Side-chain recognition between a minibinder and a JetD domain-containing protein

The target was a Wadjet anti-phage system JetD domain-containing protein from Micrococcaceae: MSCGSEGRLIGKGGKTPASFPWIRDAPVLVYWGDMDCDGYEILDGYRADFGRDIESILMGPEAYEAYEVFGTELDQTGRVLQPGKPRPVETLRAEERMVYLRLLDPQHTGHRRVEQERIPLARALEKVELVRRRLDRCEIFGP

The starting binder had 64 residues: MNEKKFEKALREALEFKKELRKKYRGLGIFISVDPDRIVVHAIVNPKGDKKYPKVGDVLSYKIR

This is the structural model for those sequences.
Amino acid sequence: MSCGSEGRLIGKGGKTPASFPWIRDAPVLVYWGDMDCDGYEILDGYRADFGRDIESILMGPEAYEAYEVFGTELDQTGRVLQPGKPRPVETLRAEERMVYLRLLDPQHTGHRRVEQERIPLARALEKVELVRRRLDRCEIFGP
Amino acid sequence: MNEKKFEKALREALEFKKELRKKYRGLGIFISVDPDRIVVHAIVNPKGDKKYPKVGDVLSYKIR
């Protein structure tokens, strides 16, 4: 099955992203998820599953401060988002963990979910381009 | 990089994510960067108690 001319549906249920060589073996792998407790726990889970470094974009304190105002107070059922139960998120970087812990803090007064759709795509493009330029400068292709 | 193609791929990935949100959880976007290509992957994780490493559907866009 496929979705559009460039898109591909490559799997159904039961497989992890790490089981796909073109994802697993990419020289640089970038993750972008929602800034909510689930999003950081998901990132942690993927890093553990891959057993390798994965960059994140727009999931640090700078992004949270910039876009929190566009976040949501309510979940999809109309109930107030609550702090979740803490999980051991051992693979999170310091900047990611700072946001995660803020969202878990019962005294936190900001929005507990900032969806990716609330962030201008231009910001994501910029972050990925910076990652790409680091790969190019390393010249991992050889002499 | 071809910014227009990349932006389109990201937008389509986000639309795919939005369409499946009611059915799946643990949605996110991976972007694999290698010398020959940049690929955007919209990832869904099927509902279940072993969240996050599983893949329900993957939509990939090759940019280069």
């Amino acid at each position: 099955m496929s979705c559009g001319s460039e898109g591909r549906l490559i799997g159904k249920g039961g497989k992890t992203p790490a089981s796909f060589p073109w994802i697993r073996d990419a020289p640089v792998l970038v993750y972008w998820g929602d800034m909510d407790c689930d999003g950081y726990e998901i990132l942690d889970g993927y890093r553990a599953d891959f057993g390798r470094d994965i960059e994140s974009i727009l999931m640090g304190p700078e992004a949270y401060e910039a876009y929190e105002v566009f976040g949501t107070e309510l979940d999809q059922t109309g109930r107030v988002l609550q702090p979740g139960k803490p999980r051991p998120v051992e693979t999170l970087r310091a900047e990611e963990r700072m946001v995660y812990l803020r969202l878990l803090d019962p005294q936190h007064t900001g929005h507990r979910r900032v969806e990716q759709e609330r962030i201008p795509l231009a910001r994501a493009l910029e972050k990925v381009e910076l990652v790409r330029r680091r790969l190019d400068r390393c010249e991992i292709f050889g002499p | 990089m071809n910014e227009k193609k990349f932006e389109k791929a990201l937008r389509e990935a986000l639309e795919f994510k939005k369409e499946l949100r009611k059915k799946y959880r643990g949605l996110g976007i991976f972007i694999s960067v290698d010398p020959d290509r940049i690929v955007v992957h919209a990832i869904v994780n099927p509902k279940g108690d072993k969240k996050y490493p599983k893949v329900g559907d993957v939509l990939s866009y090759k940019i280069r």

The site combined an exposed strand at target V28 to W32, a helical face bearing L121, L125 and V128, and a region near the N-terminus. The binder paired its first strand with the exposed strand, rested its helix on the helical face, and reached the N-terminal region with a loop and its third strand. All structures and binding effects described here were computed, not measured. Each variant was compared with the parent sequence, the best design up to that point.

F30->L left predicted binding about the same. On the binder's first strand, phenylalanine had lain against target P17, Y31, Y46, F50 and I54, of which leucine kept Y31 and F50. A smaller hydrophobic side chain apparently sufficed, but the substitution was not retained.

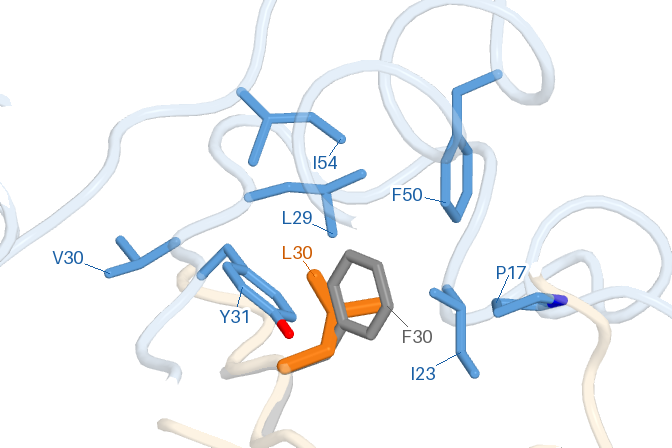
F30->L near target P17, Y31, F50 and I54, with the old side chain gray, the new one orange and target residues blue. Dashes in these pictures mark polar contacts in a single prediction; the text follows the consensus of the predictions, so the two can differ.

With L10->E, computed binding went down sharply. The leucine had projected from the binder's helix onto target L121 and L125, and the variant could not be placed reliably. The likely cause was the cost of burying a carboxylate, which prefers water, between hydrocarbon side chains.

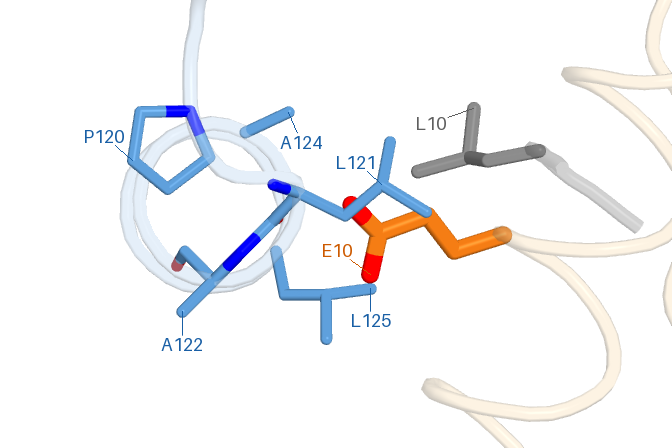
L10->E overlaid on the parent's pose, near target L121, A124 and L125.

G56->N had essentially no predicted effect. This glycine, on the binder's third strand, only grazed target G11, K12 and G13, and asparagine made similarly faint contact, extending to G14. The amide seemed to be accommodated without finding a useful partner, and glycine stayed.

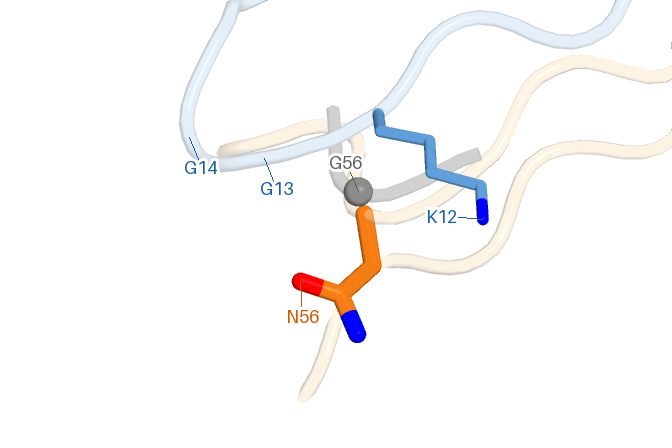
G56->N beside target K12, G13 and G14.

V55->H also left computed binding roughly unchanged. The binder's loop valine had made backbone hydrogen bonds with target G14 and K15 and nestled against K15, T16, P17 and F20, whereas histidine merely brushed G14. The contacts do not explain why this loss cost so little. Valine was kept.

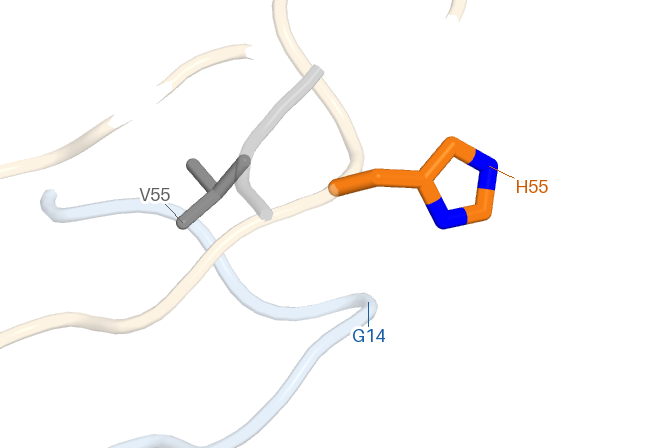
V55->H near target G14, with the earlier binder overlaid on the variant's pose.

I29->T was predicted to bind worse. Threonine preserved the first strand's backbone hydrogen bond with target W32 and added a hydrogen bond to Q116, while binder M1 and V33 lost contact with target E129 and L135, respectively. A new hydrogen bond must repay the cost of shedding water, and this one probably did not compensate for the loss of hydrophobic bulk.

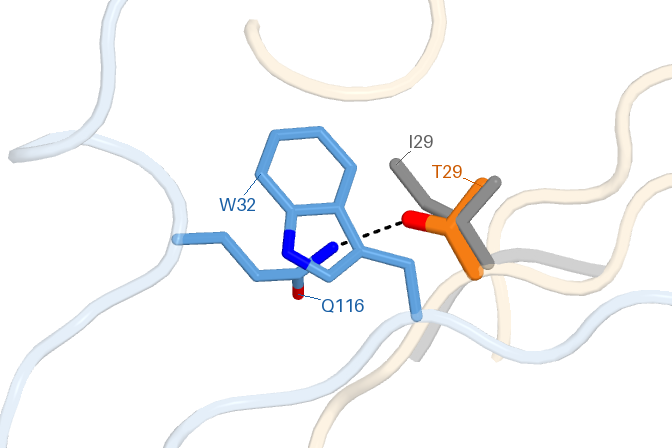
I29->T beside target W32 and Q116.

G28->T made the modelled interaction stronger. Glycine, in the binder's first strand, had made only glancing contact with target Y31, W32 and Q116. Threonine rested against Y31 and Y46, while binder I29 gained contact with target W32 and binder N45 with target I42. The side chain plausibly filled an empty space, and its β-branching suits a strand. This variant became the parent sequence.

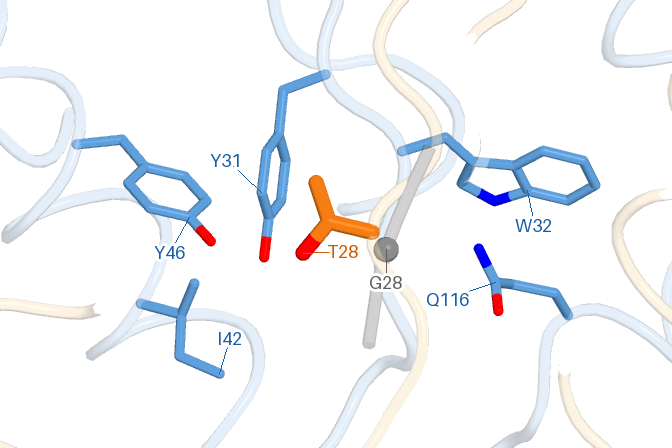
G28->T among target Y31, W32, I42, Y46 and Q116.

K17->R/V33->L/K47->T underperformed in silico. In the binder's helix, arginine kept the lysine's salt bridges to target D34 and E117 and its hydrogen bond to Q116, but lay less snugly against E117. Leucine at strand position 33 added target V28, V30, V128 and V131 to valine's side-chain contact with R132. Loop position 47 had no lasting partner either way. Elsewhere, binder S60 lost its backbone hydrogen bond with target R8, and binder R25 approached the like-charged target R113. These changes may have outweighed the added packing, though no single substitution could be blamed.

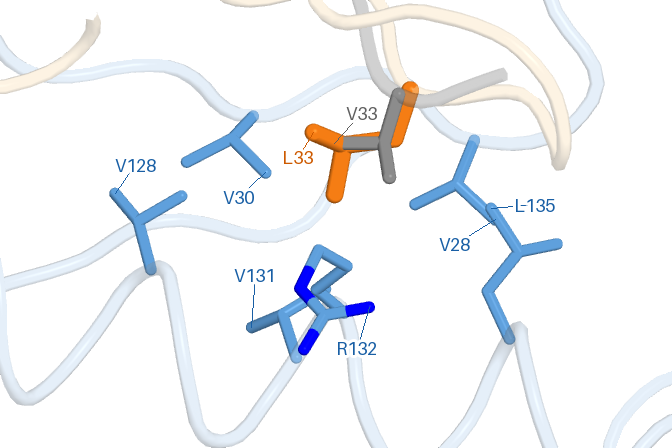
V33->L among target V28, V30, V128, V131 and R132.

For S32->A, the predicted effect was negative. The serine, on the binder's first strand, had hydrogen-bonded to the backbone of target W22. Alanine touched I23 instead, and contacts along the binder's helix were rearranged. A methyl group cannot satisfy a backbone polar group, so the missing hydroxyl was the likeliest explanation.

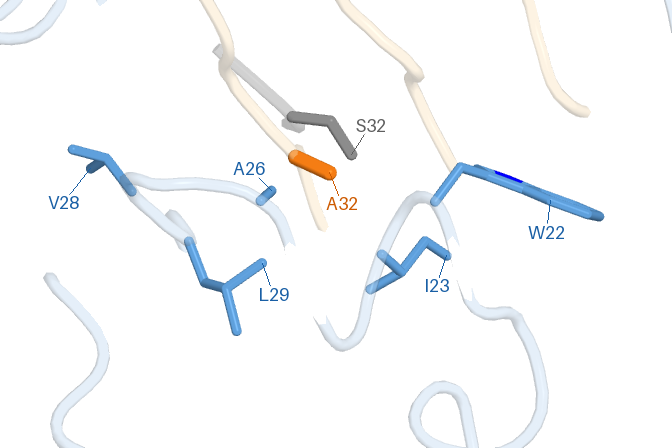
S32->A near target W22, I23 and L29.

V33->I weakened the modelled interaction. Isoleucine kept the backbone hydrogen bond with target V28 and the contact with R132, and added side-chain contact with V28. However, binder I31 lost its packing against target V30, and binder S60 lost its backbone bond with target R8. In this parent, the extra bulk may have disturbed the seating of the strands.

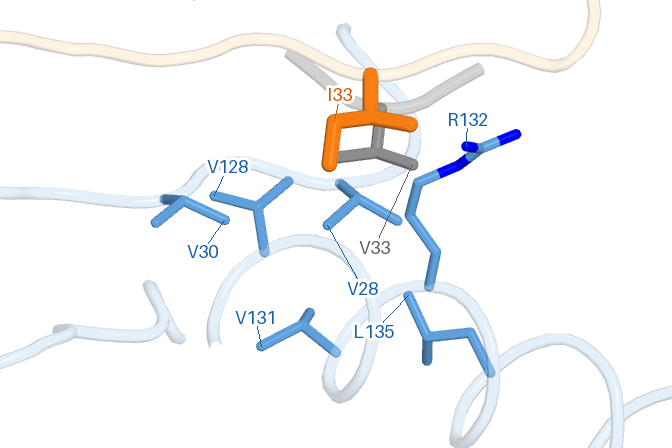
V33->I among target V28, V30, V128 and R132.

Computed binding went down with K22->R. The lysine, in a binder loop, had just reached target Q76, and arginine found no consistent partner. The charge was unchanged, and so marginal a contact does not readily explain the result.

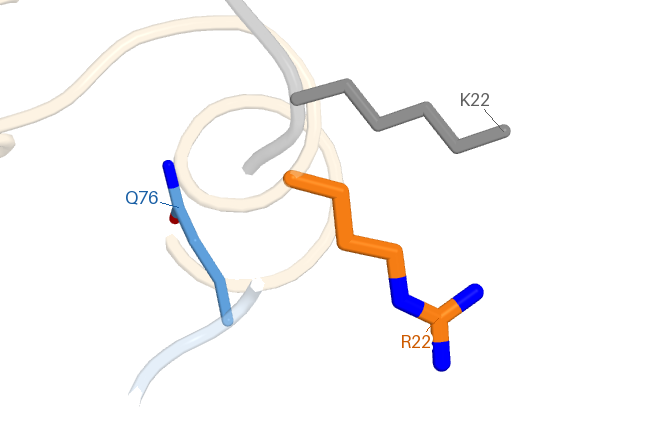
K22->R near target Q76.

I29->A/F30->D/Y52->W was predicted to bind far worse. In the parent, binder I29 lay against target W32, binder F30 occupied the hydrophobic patch around target Y31, Y46 and F50, and loop residue Y52 had no persistent contact. No dependable binding geometry emerged for the variant. Trimming one strand side chain and charging its neighbor probably undermined the hydrophobic center of the interface, although the effects were not separated.

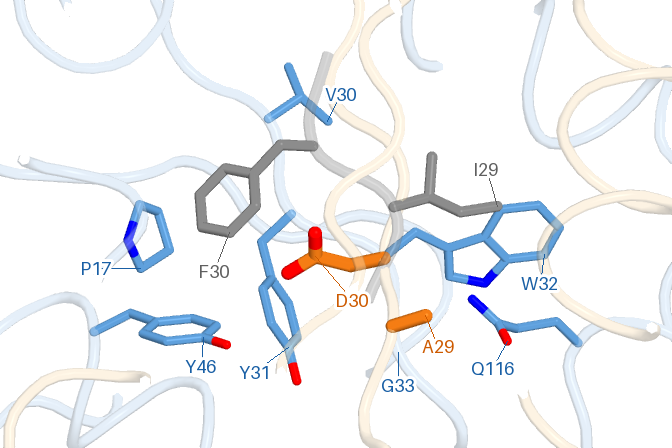
I29->A and F30->D overlaid on the parent's pose, near target P17, Y31, W32 and Y46.

The predicted effect of D34->R/K47->Y/D57->E was negative. At the end of the binder's first strand, arginine added target A26 to the aspartate's contact with P27. Position 47 remained unengaged, and glutamate on the third strand only skimmed target M1 and L9, where aspartate had rested firmly on L9. Binder R25 again approached target R113. Looser packing and charge repulsion were both plausible contributors.

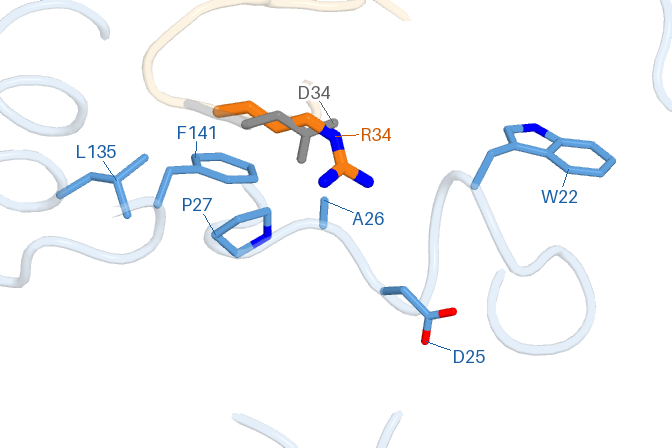
D34->R near target W22, A26 and P27.

F6->L/E19->K/D57->K also underperformed in silico. In the binder's helix, leucine retained the phenylalanine's contacts with target L125 and V128, and position 19 stayed at the fringe of target M1. Lysine at 57 still touched target L9, but binder E3 lost contact with target L125. Thinner coverage of the helical face or the two charge reversals could have been responsible, and the contacts did not distinguish between them.

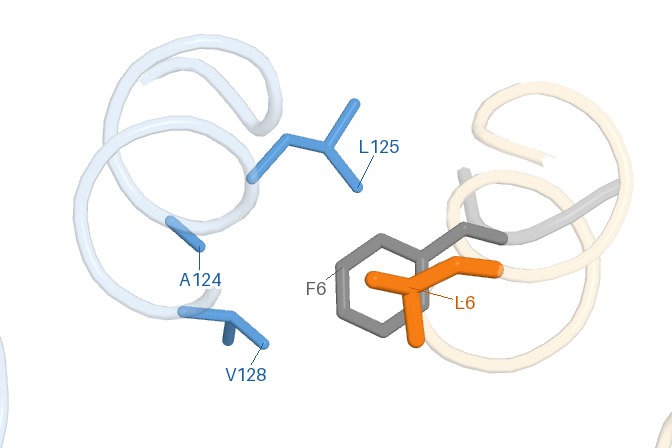
F6->L beside target A124, L125 and V128.

E3->F/V33->I/D34->S made the modelled interaction much stronger. Near the start of the binder's helix, glutamate had touched target L125, and phenylalanine covered both L125 and E129. Isoleucine at 33 kept the backbone bond to target V28 and traded side-chain contact with R132 for V28, while serine at 34 stayed against target P27. Binder M1, L10 and E12 gained contacts with target V128, L125 and S5, respectively.

An aromatic ring should suit a leucine surface better than a carboxylate does, particularly near the acidic target E129. Because V33->I alone had lowered predicted binding, the gain probably came from the other substitutions or from the combination, but neither was tested alone. All three were carried into the new parent sequence.

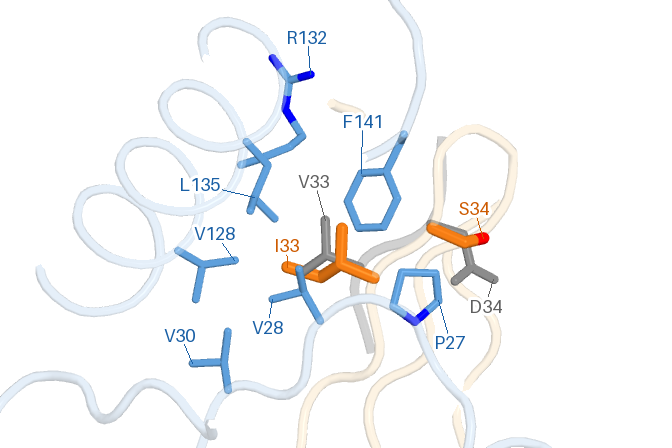
V33->I and D34->S near target P27, V28, V30 and R132.

D57->K, made alone in this parent, sent computed binding down steeply. The aspartate had rested on target L9 and hydrogen-bonded to the backbone of G13. Lysine touched R8 and L9 but lacked that bond, the binder shifted, and binder V55 lost its backbone bond with target G14. A cation probably suits this stretch poorly, given target R8, K12 and K15, a reading consistent with the earlier variant containing D57->K.

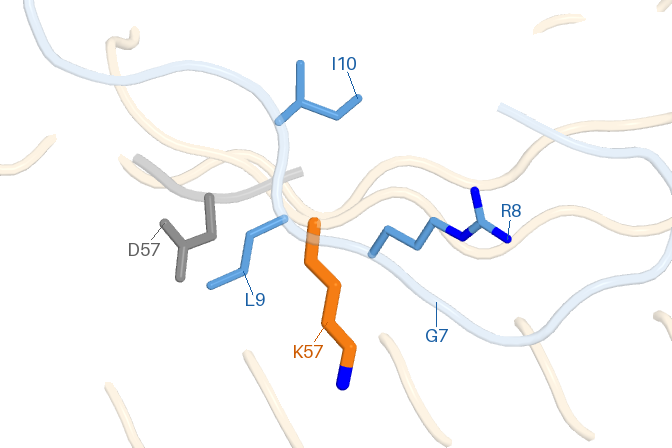
D57->K near target R8, L9 and I10, with the earlier binder overlaid on the variant's pose.

G56->A was predicted to bind much worse. Like glycine, alanine only grazed target G11, K12 and G13. Farther away, binder M1, E12 and L14 lost contact with target V128, S5 and E117, respectively, although some new contacts formed. Simple crowding is a doubtful explanation, since the larger asparagine was tolerated in the starting design. The position may require a backbone conformation that glycine and asparagine adopt more readily than alanine, or the difference may reflect the changed parent.

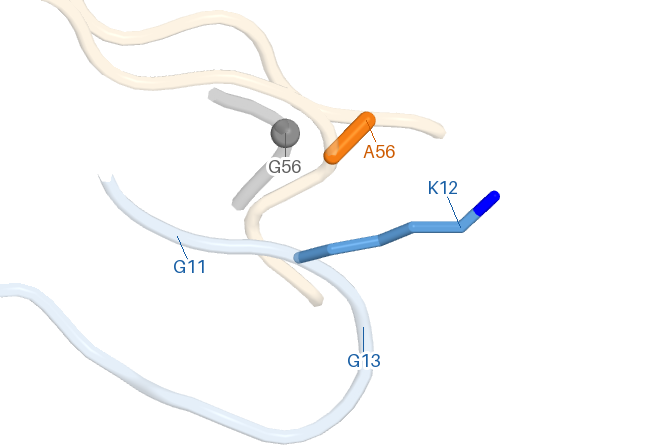
G56->A beside target G11, K12 and G13.

For I43->V/D49->E/G56->A, the predicted effect was strongly negative. On the binder's second strand, isoleucine had faintly touched target P17 and Y46, and valine reached only Y46. Loop position 49 had no regular partner before or after, and alanine at 56 brushed target K12 and G14. Binder K17 lost a salt bridge with target E115, and binder L10 moved from target L125 toward W32. G56->A could have accounted for the decline, having produced a large one by itself.

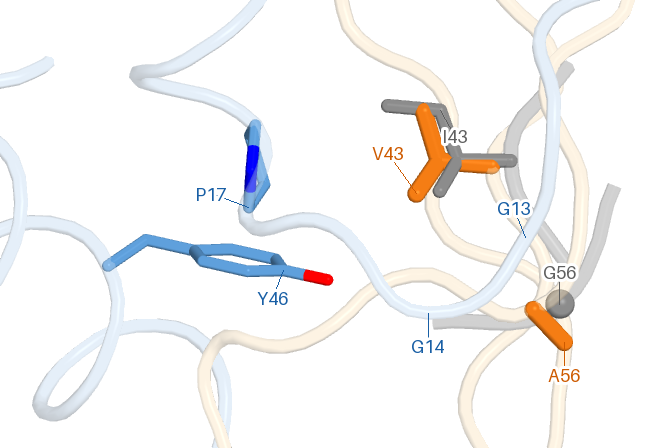
I43->V and G56->A near target G13, G14, P17 and Y46.

The best design overall carried E3->F/G28->T/V33->I/D34->S. It was predicted to bind far better than the starting design, with a confidently modelled interface.

Its sequence was: MNFKKFEKALREALEFKKELRKKYRGLTIFISISPDRIVVHAIVNPKGDKKYPKVGDVLSYKIR

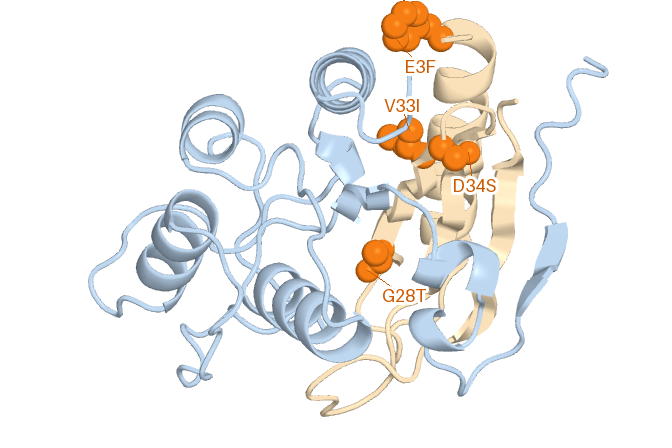
The final complex, with the target pale blue, the binder pale orange and the side chains that differ from the start as orange spheres.

The predictions favor a binder that pairs backbones with the target at two places, V28 to W32 and R8 to K15, and supports that pairing with hydrophobic side chains. Along the binder's first strand, they favor threonine at 28 against target Y31 and Y46, isoleucine at 29 beside target W32, phenylalanine or leucine at 30, and a serine hydroxyl at 32. The target's L121, L125 and V128 face is best served by nonpolar residues, with L10 the clearest case and F3 and F6 present in the best design. I33 and S34 are supported only in combination with F3.

Around this core, the models favor keeping binder K17 facing the target's acidic D34, E115 and E117, aspartate at 57 beside the basic N-terminal stretch, and glycine at 56. They disfavor acidic side chains on the hydrophobic patches, lysine at 57, alanine at 32 or 56, threonine at 29 and arginine at 22. Added contacts alone were a poor guide, since several variants that gained them were predicted to bind worse.